Researcher: The target is bacterial peptide deformylase: MNQTSDAYTIAQLGHAVLREVASEVDNIHSDECQQLIKTMMLAVEEAGGVGIAAPQIHHSLRIFIICSKPNARYPDAPLMRPTAIINPEILHCSNEKTKGWEGCLSVPSLRGLVPRHDQITVRYYDQQGELQQKELTGFIARIFQHELDHLNGLTFIDQVETTRDLISEVEWYRQFAAAQS

The starting minibinder is: QDKIIERKVSAKELDDAIYFIAANPDLGVEGKRTYVDGDNVVYRVRYKGVILKLSAPIEDIINSYGI

Backbone model:
Amino acid sequence: MNQTSDAYTIAQLGHAVLREVASEVDNIHSDECQQLIKTMMLAVEEAGGVGIAAPQIHHSLRIFIICSKPNARYPDAPLMRPTAIINPEILHCSNEKTKGWEGCLSVPSLRGLVPRHDQITVRYYDQQGELQQKELTGFIARIFQHELDHLNGLTFIDQVETTRDLISEVEWYRQFAAAQS
Amino acid sequence: QDKIIERKVSAKELDDAIYFIAANPDLGVEGKRTYVDGDNVVYRVRYKGVILKLSAPIEDIINSYGI
């Protein structure tokens, strides 16, 4: 029996692990790393999310998952395969930023309007340990920047320009889901 | 004219439906949108004379996330 969703908990804002700078992964091929990736893939799927970082399930390691897909919160999200991102770095950012609404499992009931770079050039290792370099834009670039913040001890709360850009999630649905109709 | 089918579903079922339609563009769905009606999120799809409305409470959806 491998670990199931019942074998993890989601760290909540205020927990020390969310403020740590996560450690690099030394051996991507290890059973420990591969099992962690599997657990994270299950966790994000069960949550219905588009990304999750290892610190959010109490593992202070530089791993996150991106799995953008259309859903009730982001009906226009681009569809992609779930992808593990290991030891990521941003090599270059555009000057242009766009504000967008973000939330996360570690800050339930709130969303924030967060400026993110429109385009980033990134480097990371994939689940097979192969080095990848890509240019990312739009929603995928936003997810990458959001999840990378978790590896550096930050959340979207730290990235809003003012606390007036925070909103309760219920009110976010009422104002912004209706506006999209 | 159009037959309307309304179903109350779980947050996961709502997301699965949105994903299914996005993953199968060849179905030729004639219209789709997501909106709020009272305390529910509604996914509305028009297909071959049928309007399907799937709804889930906002409360249920809030409790199932990443970003």

Modeller: All structures and binding effects here are computed, and none is measured.

Researcher: If we introduce I58→F and I62→V in the binder's second helix, should we expect an improvement?

Modeller: No, expect a decline. One side chain becomes a bulky aromatic and the other loses a carbon. Neither design has a reliable placement on the target, so contacts cannot explain the result. The starting design remains the parent, the best so far on which each mutant is built.

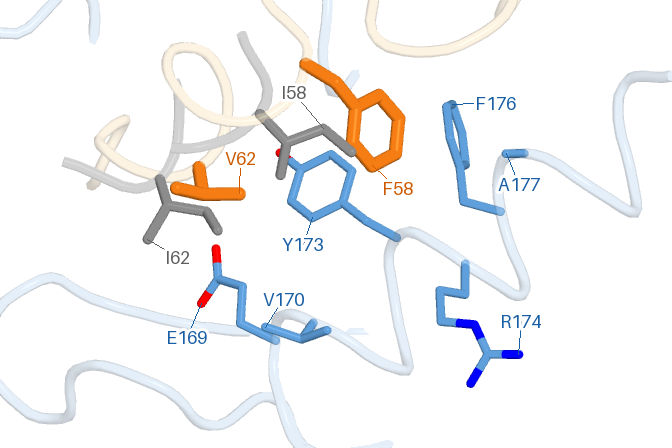
Binder substitutions I58→F and I62→V with target V170, Y173 and R174, with old side chains in gray, new ones in orange and target residues in blue. Here and below, any dashes link polar atoms that lie close in one sampled model; the text goes by what most predictions agree on, which may be fewer bonds.

Researcher: Do the loop substitutions D39→E and G66→L favour or disfavour binding?

Modeller: They are predicted to do neither. The first lengthens an acidic side chain and the second replaces a flexible glycine with a hydrophobic residue. The binding mode stays uncertain, and neither is kept.

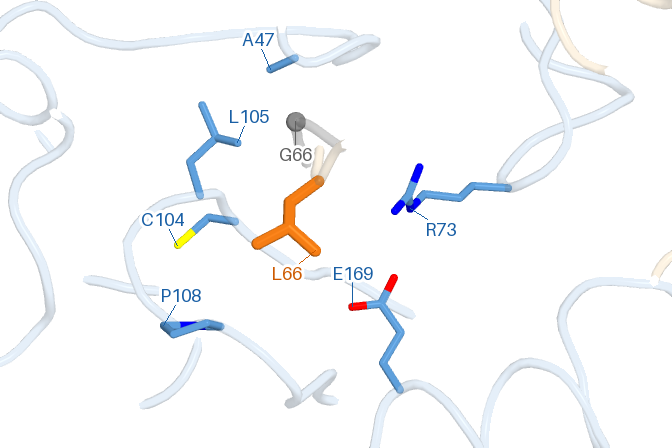
G66→L with target A47, R73 and L105, the old binder laid onto the new pose.

Researcher: How does the mutant with I58→R and I61→M, both in the second helix, compare with the parent?

Modeller: Its predicted affinity falls short. It trades two branched hydrophobic side chains for a charged one and a flexible one, but with no trustworthy pose I cannot tie the decline to a contact. The parent stays.

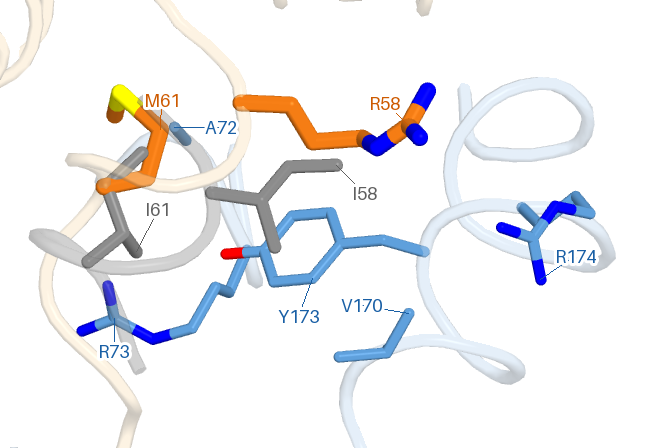
I58→R and I61→M with target A72, R73, V170 and Y173.

Researcher: Should we expect S64→G and Y65→R, in the binder's C-terminal loop, to help?

Modeller: Yes, a large improvement is expected, and a well-defined pose appears. Binder R65 hydrogen-bonds to the backbone of target A47 and lies against target R73, while binder G64 grazes target A47 and L105. Arginine suits an exposed backbone carbonyl, with a long reach and a tip that donates hydrogen bonds. Glycine may help the loop turn, though this pair cannot separate the two effects. This mutant becomes the parent.

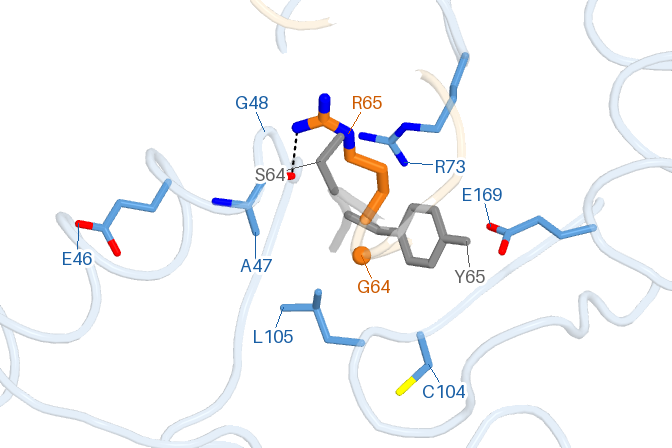
S64→G and Y65→R with target A47, G48, R73 and L105.

Researcher: Comment on whether I62→V alone favours or disfavours binding.

Modeller: It is predicted to favour binding. Binder I62 rests against E169, V170 and Y173 on a helix near the target's C-terminus. Valine keeps those contacts and adds target W172, while binder I58 gains contact with target V170. Perhaps the smaller hydrophobic side chain lets the helices fit together better. Its earlier appearance, paired with I58→F in an unsettled design, did not reveal this benefit. V62 is carried forward.

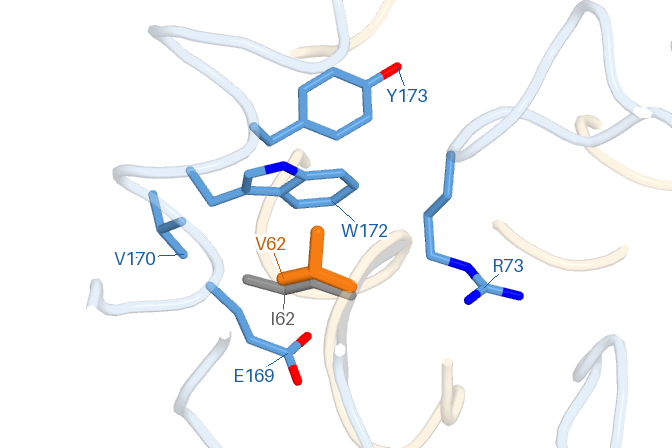
I62→V with target E169, V170, W172 and Y173.

Researcher: How does I61→Y with V62→T, on that same binder helix, compare with the parent?

Modeller: It falls far short in predicted affinity. Binder Y61 keeps the isoleucine's contact with target A72 and adds Y173, but binder T62 loses target W172 and Y173. Binder V36 also leaves target Y173, and binder G38 and I58 lose their hold on target R174. Threonine has valine's shape but puts a hydroxyl against a largely nonpolar surface, and tyrosine may crowd the site. Either could be responsible, and both are dropped.

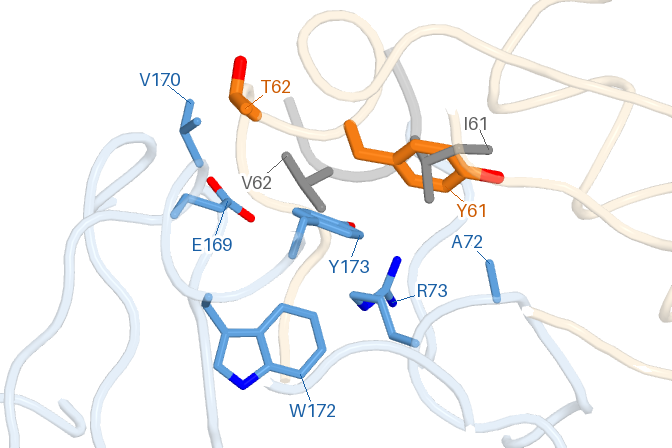
I61→Y and V62→T with target A72, V170, W172 and Y173.

Researcher: If we introduce R65→Y by itself, should we expect the binder to improve?

Modeller: No, expect a steep decline. Tyrosine gives up arginine's hydrogen bond to target A47 and its contact with R73. It sits instead against target V44, A47, I52 and L105, and pairs its backbone with V50. Further away, binder G38 and I58 lose target R174, and binder V62 loses W172, suggesting that the new packing pulls the rest out of position. G64 is still present, so this isolates the value of arginine over tyrosine. R65 stays.

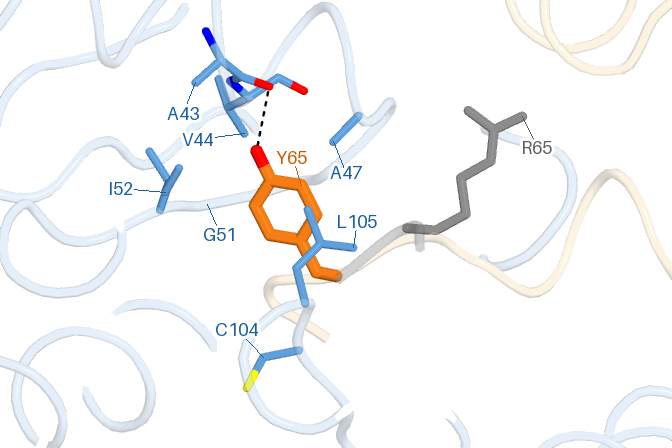
R65→Y with target V44, A47, I52 and L105.

Researcher: What is the effect on binding of A23→I in the first helix with T34→N in a loop?

Modeller: The prediction is favourable. Binder residue 23 only brushes target L79 either way. Binder T34 touches target P75 and hydrogen-bonds through its backbone to S181, whereas N34 hydrogen-bonds to the backbone of target A72 and pairs its own backbone with A179. Binder V36 also exchanges target A178 for R174. An amide suits exposed backbone, making N34 the likelier contributor, though it is not tested alone. Both enter the parent.

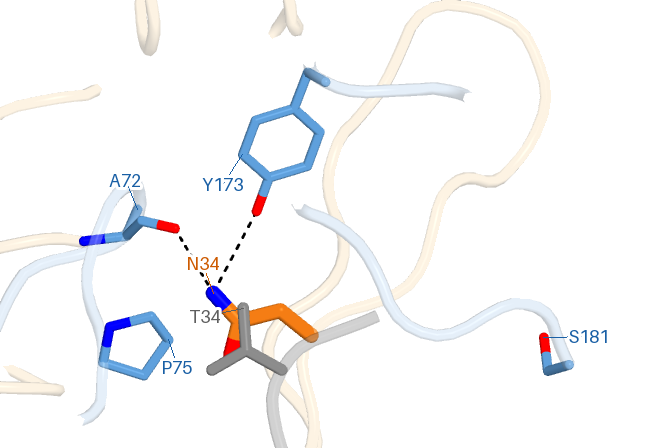
T34→N with target A72, P75, Y173 and S181.

Researcher: How does a mutant with E59→M in the second helix and G64→L, R65→Q and I67→F in the terminal loop compare?

Modeller: It is predicted to be far weaker, and the pose is no longer reliable. In the parent, binder E59 and G64 make only glancing contacts, but R65 bonds to target A47. Binder I67 nestles among target V50, E102, I143 and H146, with backbone hydrogen bonds to R73 and G103. Phenylalanine may not fit that pocket, glutamine has less reach than arginine, and leucine restricts the loop. The blame cannot be divided, and none is kept.

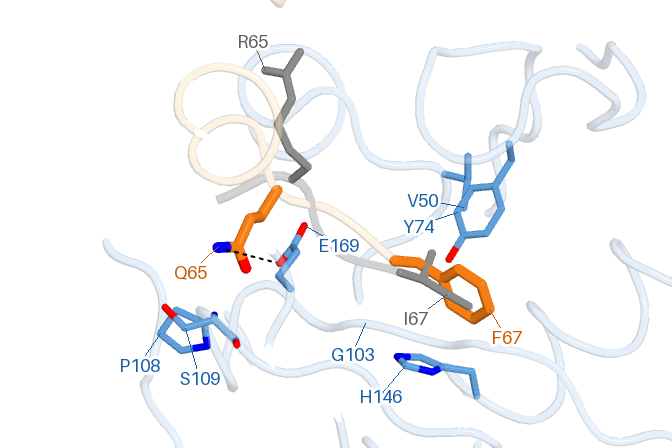
R65→Q and I67→F with target V50, Y74, G103 and H146.

Researcher: Should we expect a gain from L14→M in the first helix and V36→P in the third strand?

Modeller: No, a decline is expected. Binder M14 meets target A72 more fully than leucine does, and binder P36 adds target A178 to valine's contacts with Y173 and R174. However, binder G38 and I58 lose target R174, and the backbone hydrogen bond to target R73 passes from binder G66 to R65. Proline lacks a backbone NH and may distort the strand leading to G38. The parent is unchanged.

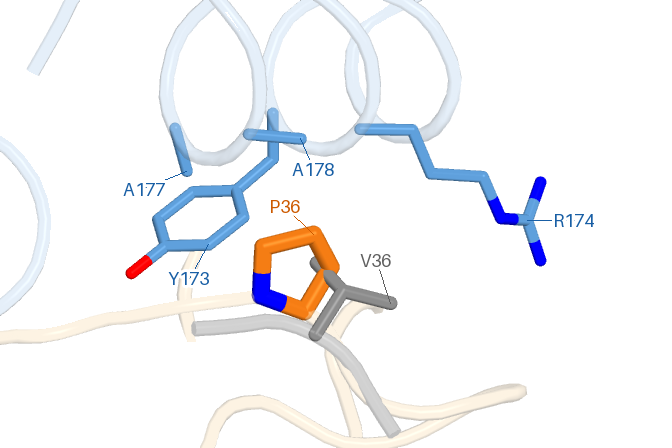
V36→P with target Y173, R174, A177 and A178.

Researcher: Do N34→T, V62→I, G64→S and R65→Y together favour or disfavour binding?

Modeller: They strongly disfavour it in the prediction. The pose becomes uncertain, so binder N34's bonds to target A72 and A179, V62's fit against the target helix and R65's bond to target A47 have no dependable replacements. Only I23 now differs from the starting design, and it appears insufficient to settle the complex. We keep the parent.

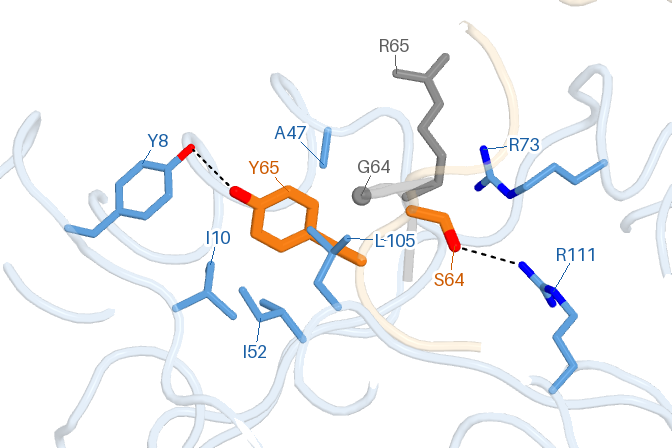
G64→S and R65→Y with target A47, I52, R73 and L105.

Researcher: Where does Y35→A in the third strand, combined with R65→E, stand against the parent?

Modeller: Far below it in predicted affinity. Binder E65 forms a salt bridge with target R73 and touches A47, G48 and G49, but loses the hydrogen bond to the A47 backbone. A carboxylate cannot donate to a carbonyl, so an attractive charge pair may be a poor exchange. Binder Y35 only skims target A178 and alanine makes no lasting contact, though removing the ring could also weaken the binder's fold. Neither is adopted.

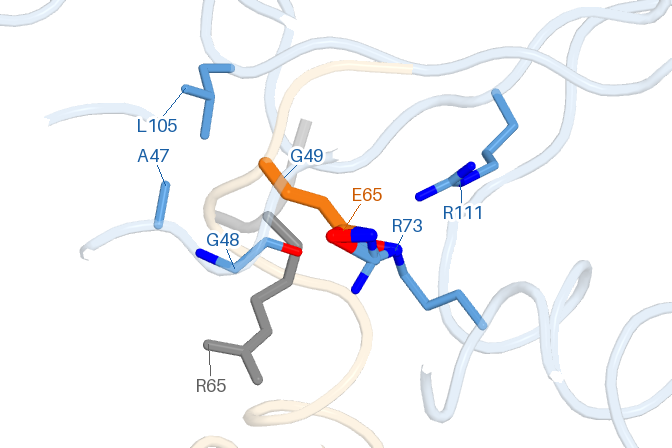
R65→E with target A47, G48, G49 and R73.

Researcher: If we introduce L14→I in the first helix, G31→S and K53→L in strands, and R33→K in a loop, should the binder improve?

Modeller: Yes, improvement is expected. Binder K33 lies against target A179, where arginine only grazes S181. Binder residue 14 still just brushes target A72, and positions 31 and 53 make no persistent target contact before or after. Binder N34 even loses its hydrogen bond to target A72. The contacts explain little here, and effects within the binder may contribute. All four are carried forward.

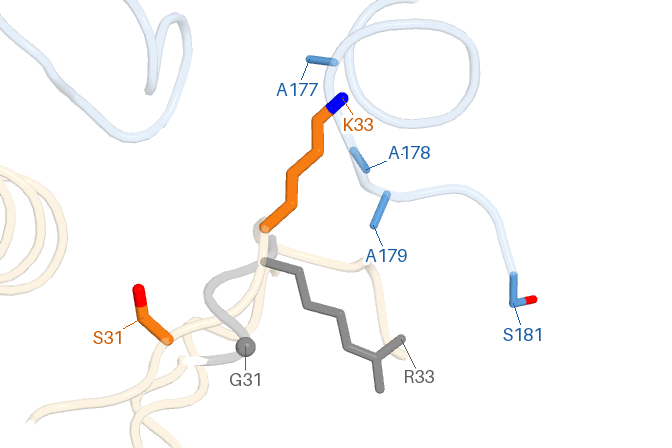
G31→S and R33→K with target A177, A178, A179 and S181.

Researcher: Comment on K33→R, V62→I, G64→S and R65→Y as a set.

Modeller: They are predicted to disfavour binding strongly. Binder residue 33 moves from target A179 to S181, binder I62 loses target W172 and Y173, and binder S64 makes only light contacts. Binder Y65 touches target G48 and R73 without the hydrogen bond to A47, and the backbones of binder G66 and I67 both release target R73. This agrees with the single substitutions at 62 and 65, and the parent stands.

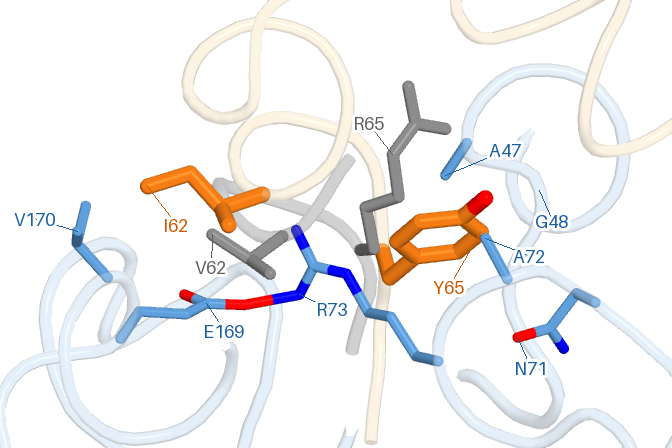
V62→I and R65→Y with target A47, G48, R73, E169 and V170.

Researcher: How does A22→L in the first helix, with I67→N at the C-terminus, compare with the parent?

Modeller: Its predicted affinity is much lower. Binder L22 keeps alanine's contact with target P70 and adds L79, but binder Y19 loses target K69, K33 loses A179, and G66 switches its backbone bond from R73 to R111. Binder N67 makes side-chain hydrogen bonds to target Y74 and G103, yet gives up contact with E102, I143 and H146. Polar bonds probably cannot repay the lost hydrophobic filling, although L22 may share the blame. Both are discarded.

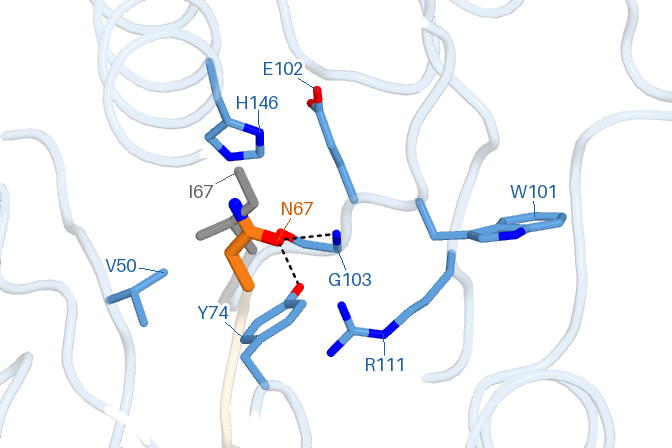
I67→N with target V50, Y74, E102, G103 and H146.

Researcher: Which design is best overall, and what does this target want from a binder?

Modeller: The best carries L14→I, A23→I, G31→S, R33→K, T34→N, K53→L, I62→V, S64→G and Y65→R, and is predicted to bind far better than the start: QDKIIERKVSAKEIDDAIYFIAINPDLGVESKKNYVDGDNVVYRVRYKGVILLLSAPIEDIVNGRGI

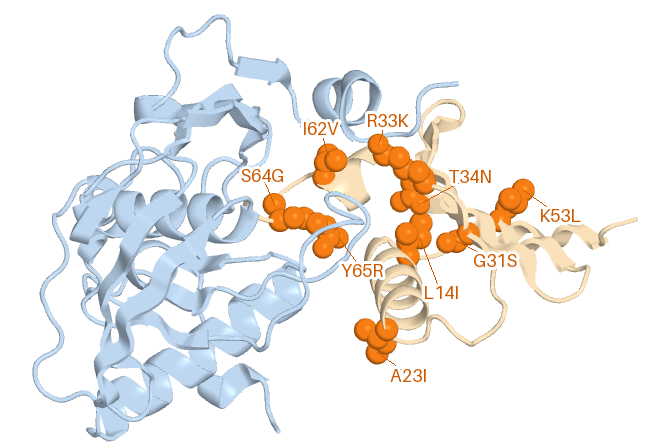
The final complex, with the target pale blue, the binder pale orange and side chains that differ from the start as orange spheres.

Modeller: The predictions favour a binder that grips three regions. In the terminal loop, they favour arginine at 65, bonding to the backbone of target A47, and a branched hydrophobic isoleucine at 67 among target V50, E102, I143 and H146. Binder G66 and I67 add backbone hydrogen bonds to the target's loops.

Against the target helix from E169 to R174, they favour a compact valine at 62, supported by hydrophobic binder V36, V41, I58 and I61 around target Y173. Binder N34 hydrogen-bonds to target Y173 and A179, while binder G38's backbone and acidic D39 hold target R174. Along the target's K69 to A72 loop, binder I18, Y19 and A22 supply packing and D15 a hydrogen bond.

The clearest predicted choices are R65 over tyrosine and V62 over isoleucine. Evidence from combined substitutions also cautions against glutamate or glutamine at 65, asparagine or phenylalanine at 67, threonine at 62, tyrosine at 61 and proline at 36. Above all, the predictions disfavour gaining local contacts at the cost of those with target A47, R73 and R174.